An arginine on one of the target's helices sat at the centre of the site, surrounded by acidic and aromatic side chains from an antibody Fv. The target was a Cro/Cl family transcriptional regulator from Burkholderiales. All structures and binding outcomes here were computed, and none was checked by experiment.

Target sequence: MNGIEKTIAHFKSLSGVARALNLSGYQVVQQWRESGRVPAEYCPKIEELTEGEVRCEELNDRVNWAYLRQTSVASTAVG

Starting Fv: VH: EVQLVESGGGLIQPGGSLRLSCAASGLTLSKYEMHWVRQAPGKGLEWVSVLSASGNTYYADSVKGRFTISRNNSKNTLYLQMNSLRAEDTAIYYCARFTYSDLDSWGQGTLVTVSS VL: DIQMTQSPSSVSASVGDRVTITCRASQGFSDDFAWYQQKPGKAPQLLIYAASRLASGVPPRFSGSGSGTDFTLTITSLQPEDFASYYCQQDGGGFGITFGGGTKVEIK

Modelled complex:
């Protein structure tokens, strides 16, 4: 249903999310679940780690993600 | 085919140090959350440590401050540095990969014996 | 934080028997619950993940069920190769994972 629940499912548990994001504990993820929003600083990391299955727009509705995506200076750099 | 091969176990005196290695083939270690799990002779499984794919580390209380998990990406090898070893650390140590299928790949284990 | 109580600690059974192993978690955390089989002298192997999904190559006589705090592994027709120890596992609520104490299944 929402991006927070998809994130928990991807990492298997609240603790799995906390480990992936180096949070202080699974209780932070519980707070996100209860509030319905992930702090903006974690959203791109979640999208990256889930390879796009969970998008920033599903995690936080207070950032203009569409604008950031269209103005990105990142290239398709290949190593 | 995924293979994990532990090495570095042996006999050590209490207070000593030992470094375990887990060489991986068929997978890129840095893409996966990796765990160490140990099993004392005749006992059950006990979780020891995890290194997340993003590089974060966590430890069981019984080993915190004494053990350090790490990896070398160029060698595709996971490590467990064990310091201040105690008799209760005697166990077979396994490395294992954590995925959506939980611990879906395990090594064969390496025996660590801590005795005087 | 999360305690796992696995029962029984051992069971003696005959080939063809139905064997049931249970695990109870002290808190309901998620349905991400796994079972491992460990044959004597060997590493554990994943048997069941997500409470009820069979790992690759696991025969259908194995099944897992449960949710919340109570989980069950069932072997519907015990075979000689099923002589092993079985461990449940759940993500432990801190940063680690937690195993049940194990169940030794002995043939006879």
């Amino acid at each position: 249903m929402n991006g927070i629940e998809k994130t928990i499912a991807h990492f298997k548990s609240l603790s799995g999310v906390a480990r992936a994001l180096n949070l202080s504990g699974y209780q932070v993820v519980q707070q996100w679940r209860e509030s319905g929003r992930v702090p903006a600083e974690y959203c791109p990391k979640i999208e990256e780690l889930t390879e796009g299955e969970v998008r920033c727009e599903e995690l936080n509705d207070r950032v203009n993600w569409a604008y950031l995506r269209q103005t990105s200076v990142a290239s398709t750099a290949v190593g | 085919e995924v293979q994990l091969v532990e090495s570095g176990g042996g006999l050590i005196q209490p207070g000593g140090s030992l470094r375990l290695s887990c060489a991986a083939s068929g997978l890129t270690l840095s893409k996966y959350e990796m765990h160490w799990v140990r099993q004392a002779p005749g006992k059950g499984l006990e979780w020891v440590s995890v290194l997340s794919a993003s590089g974060n580390t966590y430890y069981a209380d019984s080993v915190k401050g004494r053990f350090t998990i790490s990896r070398n990406n160029s060698k595709n090898t996971l490590y467990l540095q064990m310091n201040s070893l105690r008799a209760e650390d005697t166990a077979i140590y396994y490395c294992a990969r954590f995925t959506y299928s939980d611990l879906d790949s395990w090594g064969q284990g390496t025996l660590v014996t801590v005795s005087s | 934080d999360i305690q796992m109580t696995q029962s029984p600690s051992s069971v003696s059974a005959s080939v063809g028997d139905r064997v049931t192993i249970t695990c109870r978690a002290s808190q309901g955390f998620s349905d991400d619950f796994a079972w491992y089989q460990q044959k004597p002298g060997k590493a554990p192997q994943l048997l069941i993940y997500a409470a009820s999904r069979l790992a690759s190559g696991v025969p259908p006589r194995f099944s897992g069920s449960g949710s919340g705090t109570d989980f069950t592994l069932t072997i519907t027709s015990l075979q000689p190769e099923d002589f092993a120890s079985y461990y449940c596992q759940q993500d432990g609520g801190g940063f680690g994972i937690t195993f049940g104490g194990g169940t030794k299944v002995e043939i006879k």

Binder residues carry HC (heavy chain) or LC (light chain), and numbering is sequential along each chain, with no antibody scheme. At the start, target Arg19 formed salt bridges with HC Glu33 and LC Asp91 and lay against HC Val50, HC Tyr58 and LC Phe95. HC Phe98 and HC Tyr100 met target Lys12, while LC Phe29 rested on target Leu14 and Tyr26. This design was the first reference.

Round 1 introduced HC Ala53Ile, which outperformed the start in silico and became the reference. In CDR-H2, the alanine had made no lasting contact, whereas isoleucine reached target Phe11. The added hydrophobic contact probably outweighed the loss of a hydrogen bond from the LC Gly93 backbone to target Ser15.

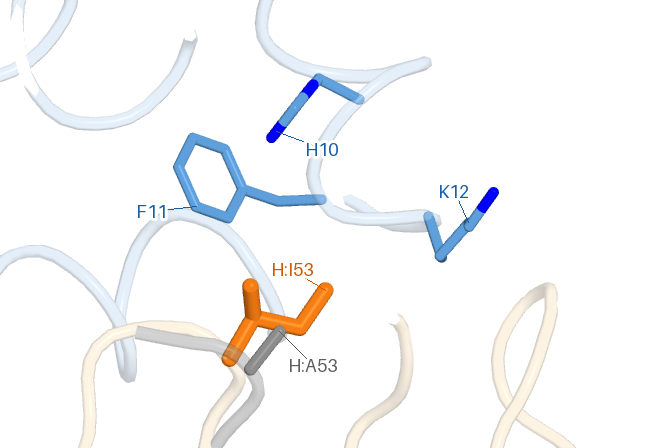
HC Ala53Ile near target His10, Phe11 and Lys12, with the old side chain gray, the new one orange and target residues blue. The close-ups each come from a single predicted structure, whose polar contacts are dashed; the description keeps to bonds found in a majority of the models.

Round 2 tested HC Ser52Arg/Thr99Asp/Tyr100Pro, and the modelled interaction got much weaker. HC Ser52 had lain against target Arg19, and the two CDR-H3 residues had grazed target Lys12. The variant could not be placed reliably. Repulsion between arginines or a loop distorted by proline was plausible, but neither was isolated.

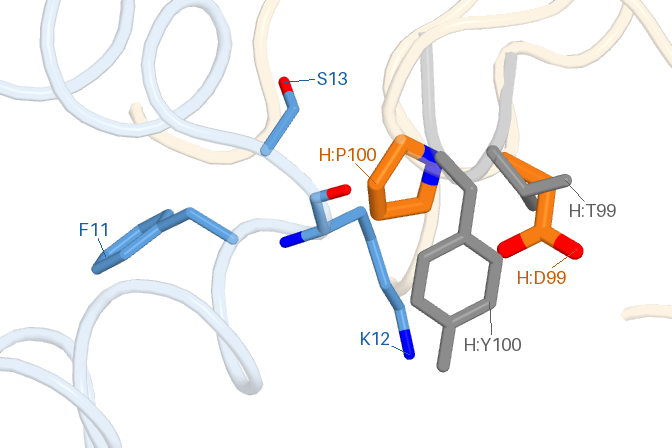
HC Thr99Asp/Tyr100Pro overlaid on the earlier pose, beside target Phe11, Lys12 and Ser13.

In round 3, HC Thr99Val/Ser101Phe with LC Phe29Gly was predicted to impair binding. HC Val99 stayed at the fringe of target Lys12, while HC Phe101 settled against target Lys12 and Ser13 and made a main-chain hydrogen bond to the lysine. In CDR-L1, however, glycine gave up the ring that had rested on target Tyr26, a loss that may have exceeded those gains.

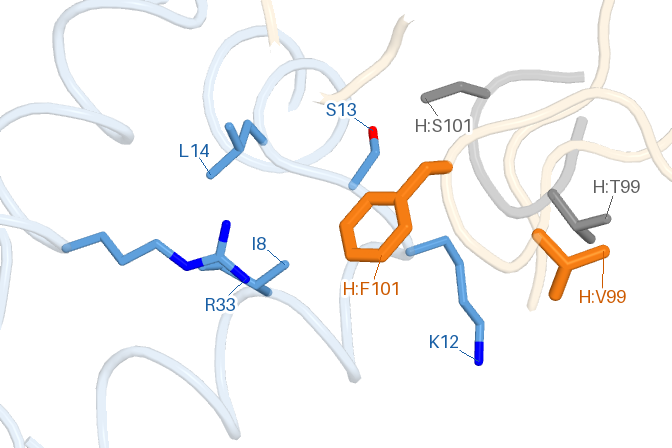
HC Thr99Val/Ser101Phe with target Lys12, Ser13 and Leu14.

Round 4 combined HC Glu33Thr/Tyr58Ser with LC Gly28Val and underperformed badly in silico. No dependable complex emerged. LC Gly28 had been uninvolved, but HC Glu33 in CDR-H1 and HC Tyr58 in CDR-H2 had given target Arg19 a countercharge and an aromatic surface. Removing both was the likeliest cause.

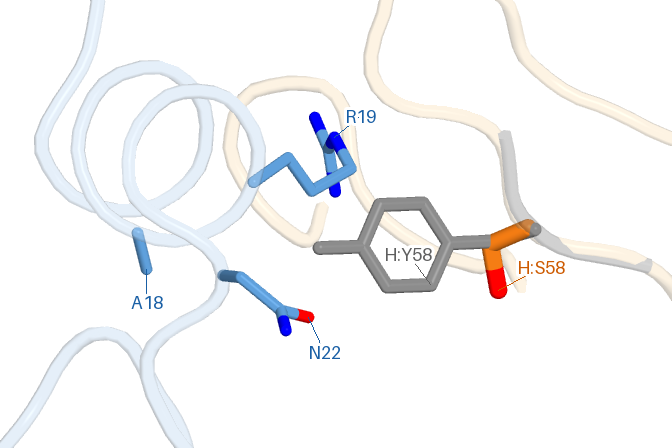
HC Tyr58Ser overlaid on the earlier pose, near target Ala18, Arg19 and Asn22.

With HC Ser52Ala/Ser54Gly and LC Arg53Lys in round 5, the modelled interaction got stronger, and all three mutations entered the reference. HC Ala52 lay against target Arg19 as serine had. HC Gly54 lost the serine's hydrogen bond and packing with target Ala20 and only skimmed target Leu49. LC position 53 remained out of contact, and HC Phe98 gained contact with target Ser13. These shifts did not clearly explain the improvement.

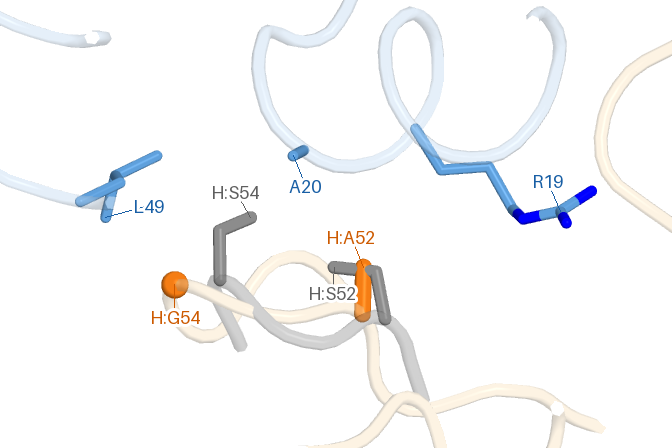
HC Ser52Ala/Ser54Gly beside target Arg19, Ala20 and Leu49.

Round 6, HC Ala52Asp with LC Phe29Ile/Phe95Trp, was predicted to impair binding severely. The original residues had touched target Arg19, Tyr26 and Leu23, respectively, and the variant's position was too uncertain to read. A charge in a tight space or a larger ring in CDR-L3 might have disrupted the fit.

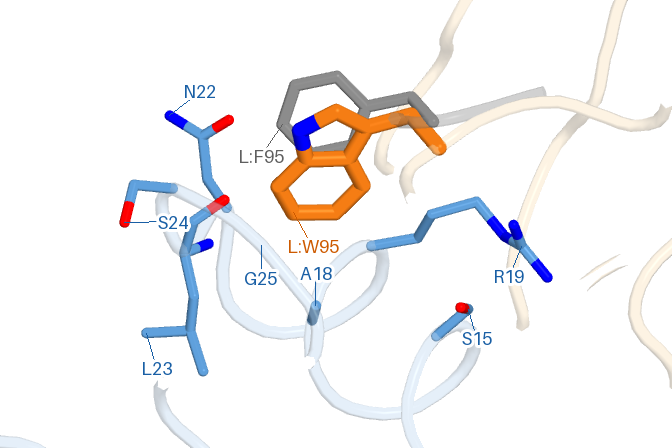
LC Phe95Trp overlaid on the earlier pose, near target Arg19, Asn22 and Leu23.

Round 7 brought HC Thr99Glu with LC Asp32Ser/Gly96Arg, which far outperformed the reference in silico and replaced it. Where threonine had only brushed target Lys12, the longer glutamate lay along it and formed a salt bridge. HC Ser101 gained a hydrogen bond to that lysine's backbone, and LC Ser30 gained hydrogen bonds to target Tyr26 and Gln30. LC position 32 still had no stable contact, and LC position 96 remained marginal to target Arg19. The new charge pair was the most direct explanation, although this round could not apportion the credit.

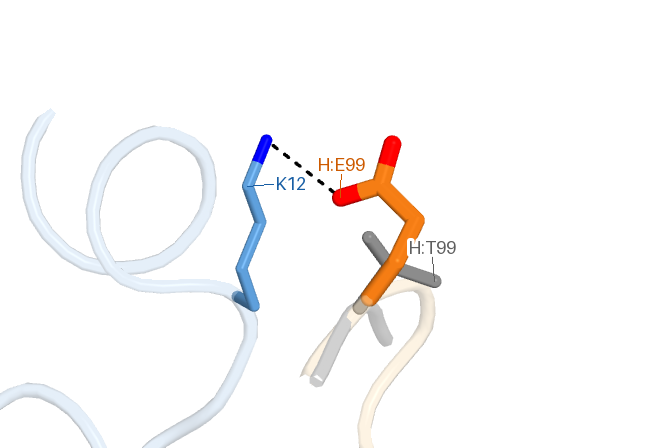
HC Thr99Glu next to target Lys12.

In round 8, HC Gly54Gln/Glu99Tyr with LC Asp31Asn made the modelled interaction much weaker, leaving no trustworthy structure. The mutations removed the countercharge for target Lys12 and added bulk near target Leu49. They also neutralized LC Asp31, which had nestled among target Leu14, Ser15 and Tyr26 and hydrogen-bonded to the serine's backbone and side chain. Any of these could have contributed.

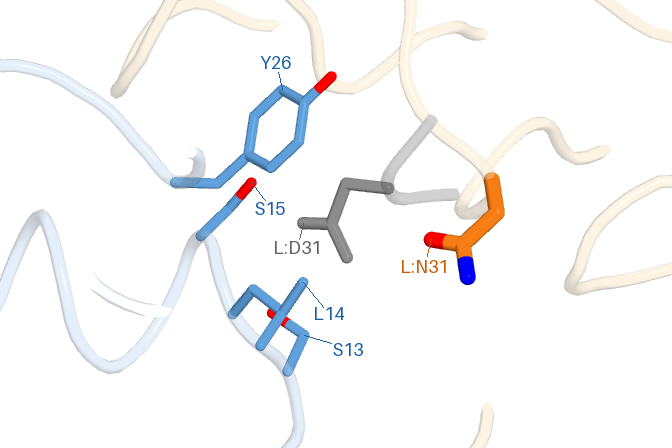
LC Asp31Asn overlaid on the earlier pose, beside target Leu14, Ser15 and Tyr26.

Round 9 paired HC Tyr100Glu with LC Ser30Phe/Gly92Phe and underperformed in silico. Lacking a hydroxyl, LC Phe30 kept the backbone hydrogen bond to target Tyr26 but lost the side-chain bonds to target Tyr26 and Gln30. LC Phe92 found no partner, HC Glu100 stayed peripheral to target Lys12, and LC Phe95 let go of target Arg19 and Asn22. The added rings seemed to cost contacts without supplying any.

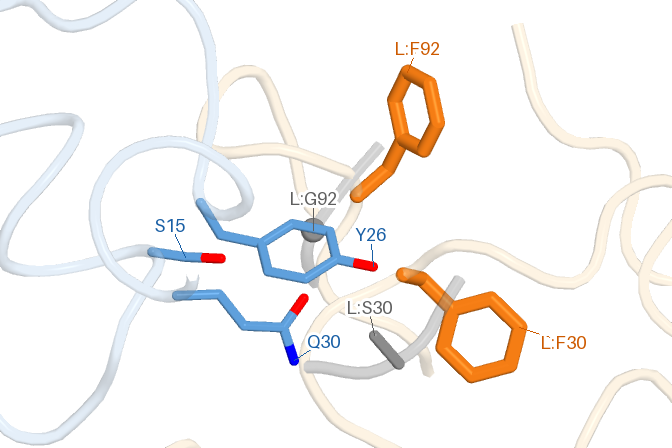
LC Ser30Phe/Gly92Phe with target Ser15, Tyr26 and Gln30.

Round 10 tested LC Asp31Ser alone, which was predicted to impair binding. Serine held none of the aspartate's contacts with target Leu14, Ser15 and Tyr26. Neighbouring LC Ser30 also lost its hydrogen bonds, although LC Phe29 regained contact with target Tyr26. The carboxylate, a good acceptor for backbone amides and hydroxyls, apparently anchored this stretch of CDR-L1.

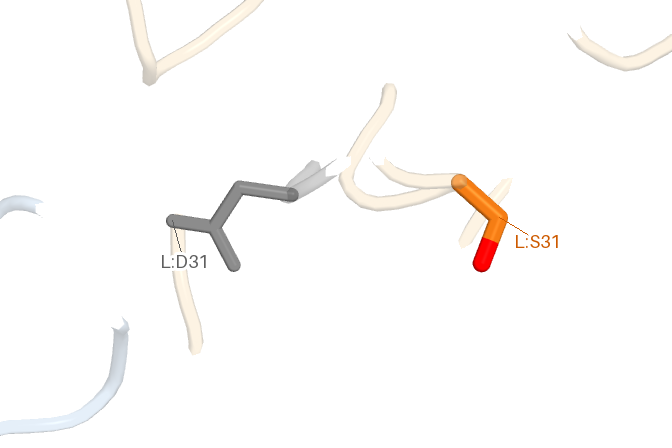
LC Asp31Ser, with the old binder overlaid on the new pose and no target residue near enough to draw.

Round 11 restored starting residues through HC Gly54Ser/Glu99Thr and LC Arg96Gly, and the modelled interaction weakened sharply. HC Ser54 recovered its contacts with target Ala20 and Leu49, and LC Gly96 remained marginal to target Arg19. Target Lys12 gained contact with HC Tyr100 but lost its salt bridge and its hydrogen bonds with HC Ser101. The LC Phe95 backbone also released target Arg19. The polar losses probably dominated.

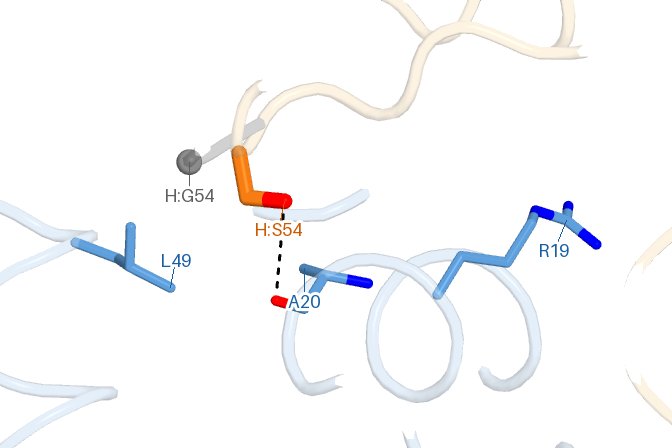
HC Gly54Ser near target Arg19, Ala20 and Leu49.

In round 12, HC Tyr58Phe left predicted binding essentially unchanged, and the reference kept its tyrosine. Phenylalanine still lay against target Arg19 but could not hydrogen-bond to its backbone or to target Asn22, which also lost contact with LC Phe95. The ring therefore appeared to matter more than the hydroxyl.

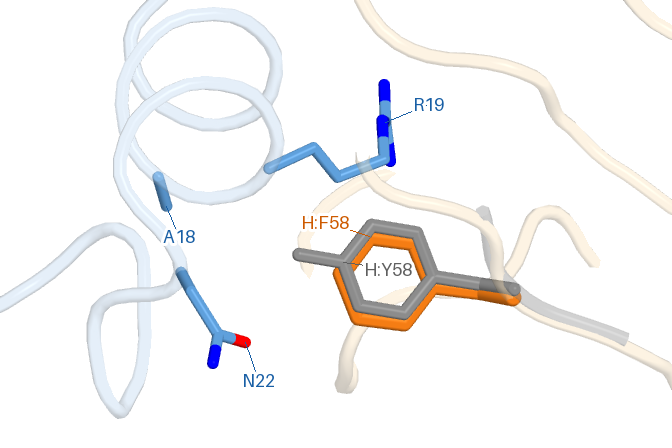
HC Tyr58Phe beside target Ala18, Arg19 and Asn22.

Round 13, HC Glu99Thr alone, underperformed in silico. The short, neutral threonine hardly reached target Lys12. Along with the salt bridge went the HC Ser101 hydrogen bonds to that lysine and the LC Ser30 backbone bond to target Tyr26. This isolated a contribution from the glutamate, and the larger drop in round 11 suggested that at least one of the other reversions there had also hurt.

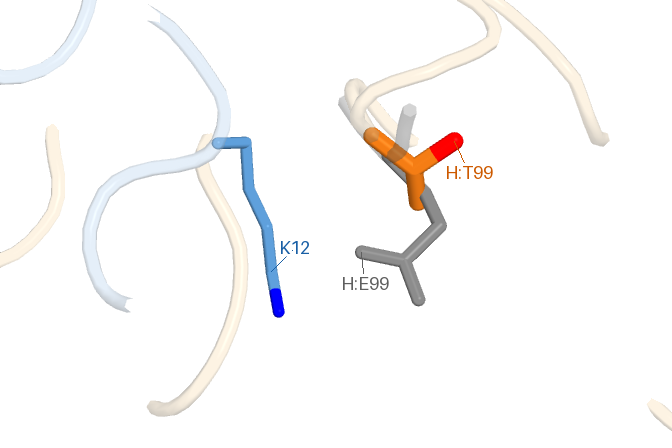
HC Glu99Thr next to target Lys12.

Round 14 introduced LC Asp31Phe, which was predicted to impair binding greatly. Like serine, phenylalanine made no lasting contact in place of those with target Leu14, Ser15 and Tyr26, and LC Ser30 again lost its hydrogen bonds. Neither a small hydroxyl nor a hydrophobic ring replaced the carboxylate, and the ring's bulk may have added to the penalty.

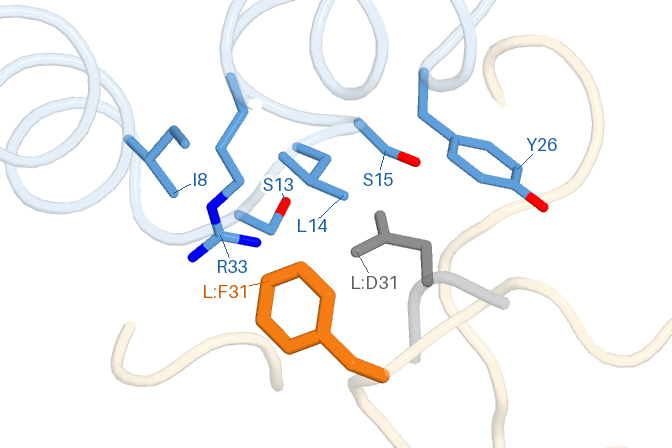
LC Asp31Phe with target Ser13, Leu14, Ser15 and Tyr26.

With HC Ile53His/Asn56Ser/Tyr58Asp in round 15, the modelled interaction got far weaker, and no reliable arrangement was found. In the reference, HC Ile53 had met target Phe11, HC Asn56 had hydrogen-bonded to the backbone of target Arg19 and Ala20, and HC Tyr58 had flanked the arginine. Too much of the CDR-H2 surface was probably lost at once.

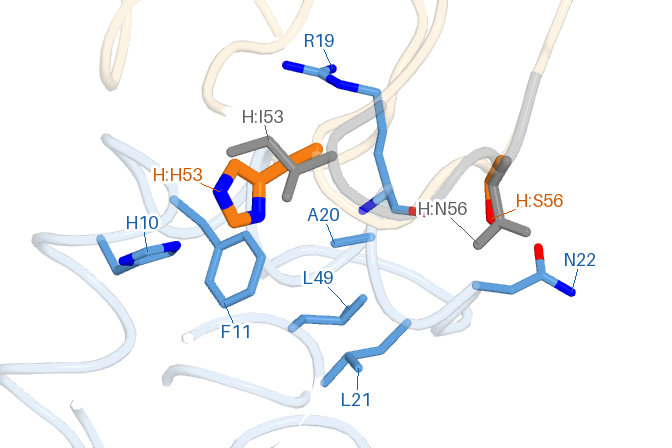
HC Ile53His/Asn56Ser overlaid on the earlier pose, near target Phe11, Arg19 and Ala20.

Round 16 combined HC Ala52Pro/Phe98Asp with LC Phe95Glu and underperformed by a wide margin in silico. HC Pro52 still touched target Arg19, and HC Asp98 traded packing against target Lys12 and Ser13 for a salt bridge to that arginine. LC Glu95 lost the phenylalanine's contacts with target Arg19, Asn22 and Leu23. The binder shifted, and HC Val50 and HC Asn56 lost contacts too. Extra negative charge seemed a poor substitute for aromatic packing.

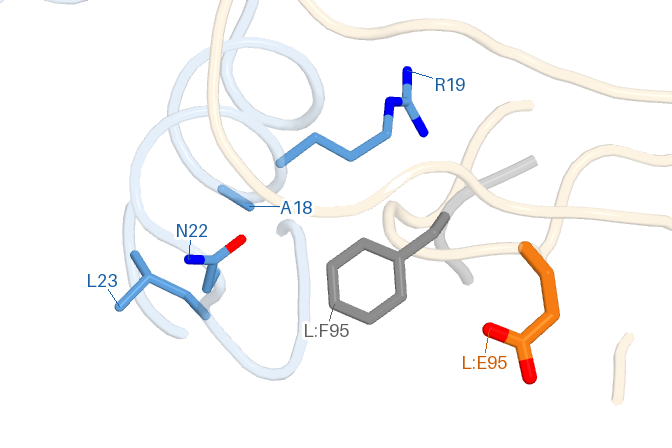
LC Phe95Glu with target Ala18, Arg19, Asn22 and Leu23.

In round 17, HC Tyr100Arg with LC Gly92Asp/Phe95Pro was predicted to impair binding. HC Arg100 and LC Asp92 stayed at the rim. LC Pro95 kept the backbone hydrogen bond to target Arg19 but lost the ring's packing, a plausible source of the decline. HC Ser101 and LC Ser30 also lost hydrogen bonds, while LC Phe29 gained contact with target Tyr26 and LC Asp91 bonded to target Ser13.

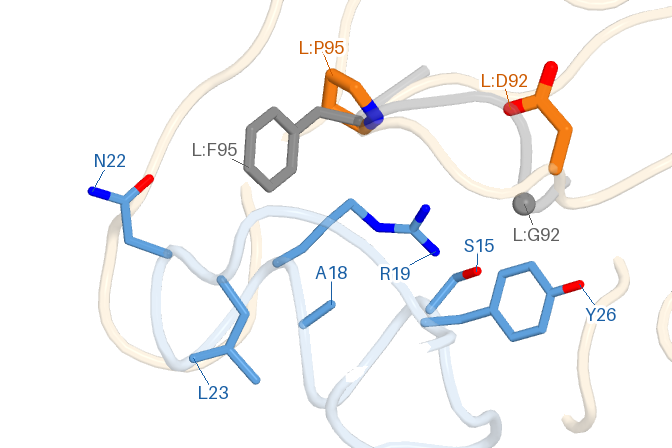
LC Gly92Asp/Phe95Pro near target Ser15, Arg19, Leu23 and Tyr26.

Round 18 tested HC Ser101Arg with LC Phe29Leu/Asp31Leu, and the modelled interaction became much weaker. HC Arg101 leaned on target Ser13 instead of bonding to the backbone of target Lys12. LC Leu31 still met target Leu14 and Tyr26 but made no hydrogen bonds to target Ser15, and LC position 29 stayed peripheral. The bonds from LC Ser30 to target Gln30 and from LC Phe95 to target Arg19 also disappeared. Packing apparently could not make up for the lost hydrogen bonds.

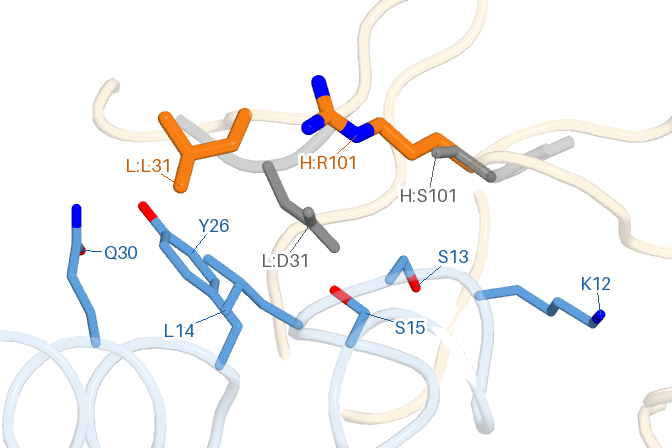
HC Ser101Arg and LC Asp31Leu with target Lys12, Ser13, Leu14, Ser15 and Tyr26.

The best design was the reference from round 7, which far outperformed the start in silico and had a confidently predicted interface. It carried HC Ser52Ala/Ala53Ile/Ser54Gly/Thr99Glu and LC Asp32Ser/Arg53Lys/Gly96Arg.

Final Fv: VH: EVQLVESGGGLIQPGGSLRLSCAASGLTLSKYEMHWVRQAPGKGLEWVSVLAIGGNTYYADSVKGRFTISRNNSKNTLYLQMNSLRAEDTAIYYCARFEYSDLDSWGQGTLVTVSS VL: DIQMTQSPSSVSASVGDRVTITCRASQGFSDSFAWYQQKPGKAPQLLIYAASKLASGVPPRFSGSGSGTDFTLTITSLQPEDFASYYCQQDGGGFRITFGGGTKVEIK

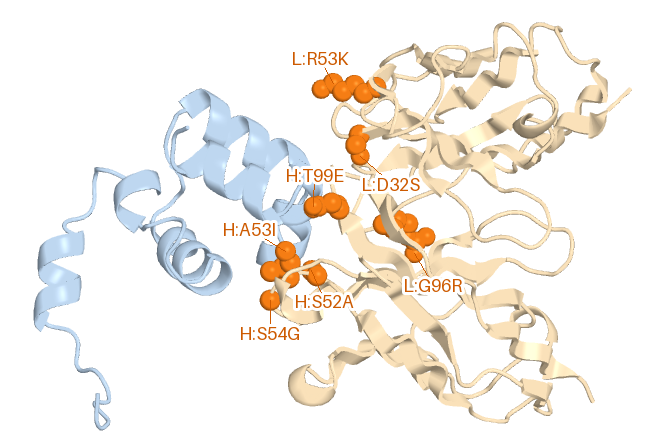
The whole final complex, with the target pale blue, the binder pale orange and side chains that differ from the start as orange spheres.

Overall, the predictions favored precisely placed acids supported by hydrophobic packing. Around target Arg19, that meant HC Glu33 and LC Asp91 for charge, rings at HC 58 and LC 95, and HC Asn56 for backbone hydrogen bonds. Of these, only HC 58 was mutated alone, and it accepted tyrosine or phenylalanine. At target Lys12, the models favored glutamate at HC 99, accompanied by HC Phe98 and HC Ser101. At target Ser15 they favored aspartate at LC 31, with LC Ser30 bonding to target Tyr26 and Gln30. Target Phe11 was better served by isoleucine than by alanine at HC 53.

The predictions argued against replacing LC Asp31 or HC Glu99. Less directly, since the mutations came in groups, they also argued against removing the rings around target Arg19, charging HC 52, or putting bulky residues in place of the hydrogen-bonding serines at LC 30 and HC 101.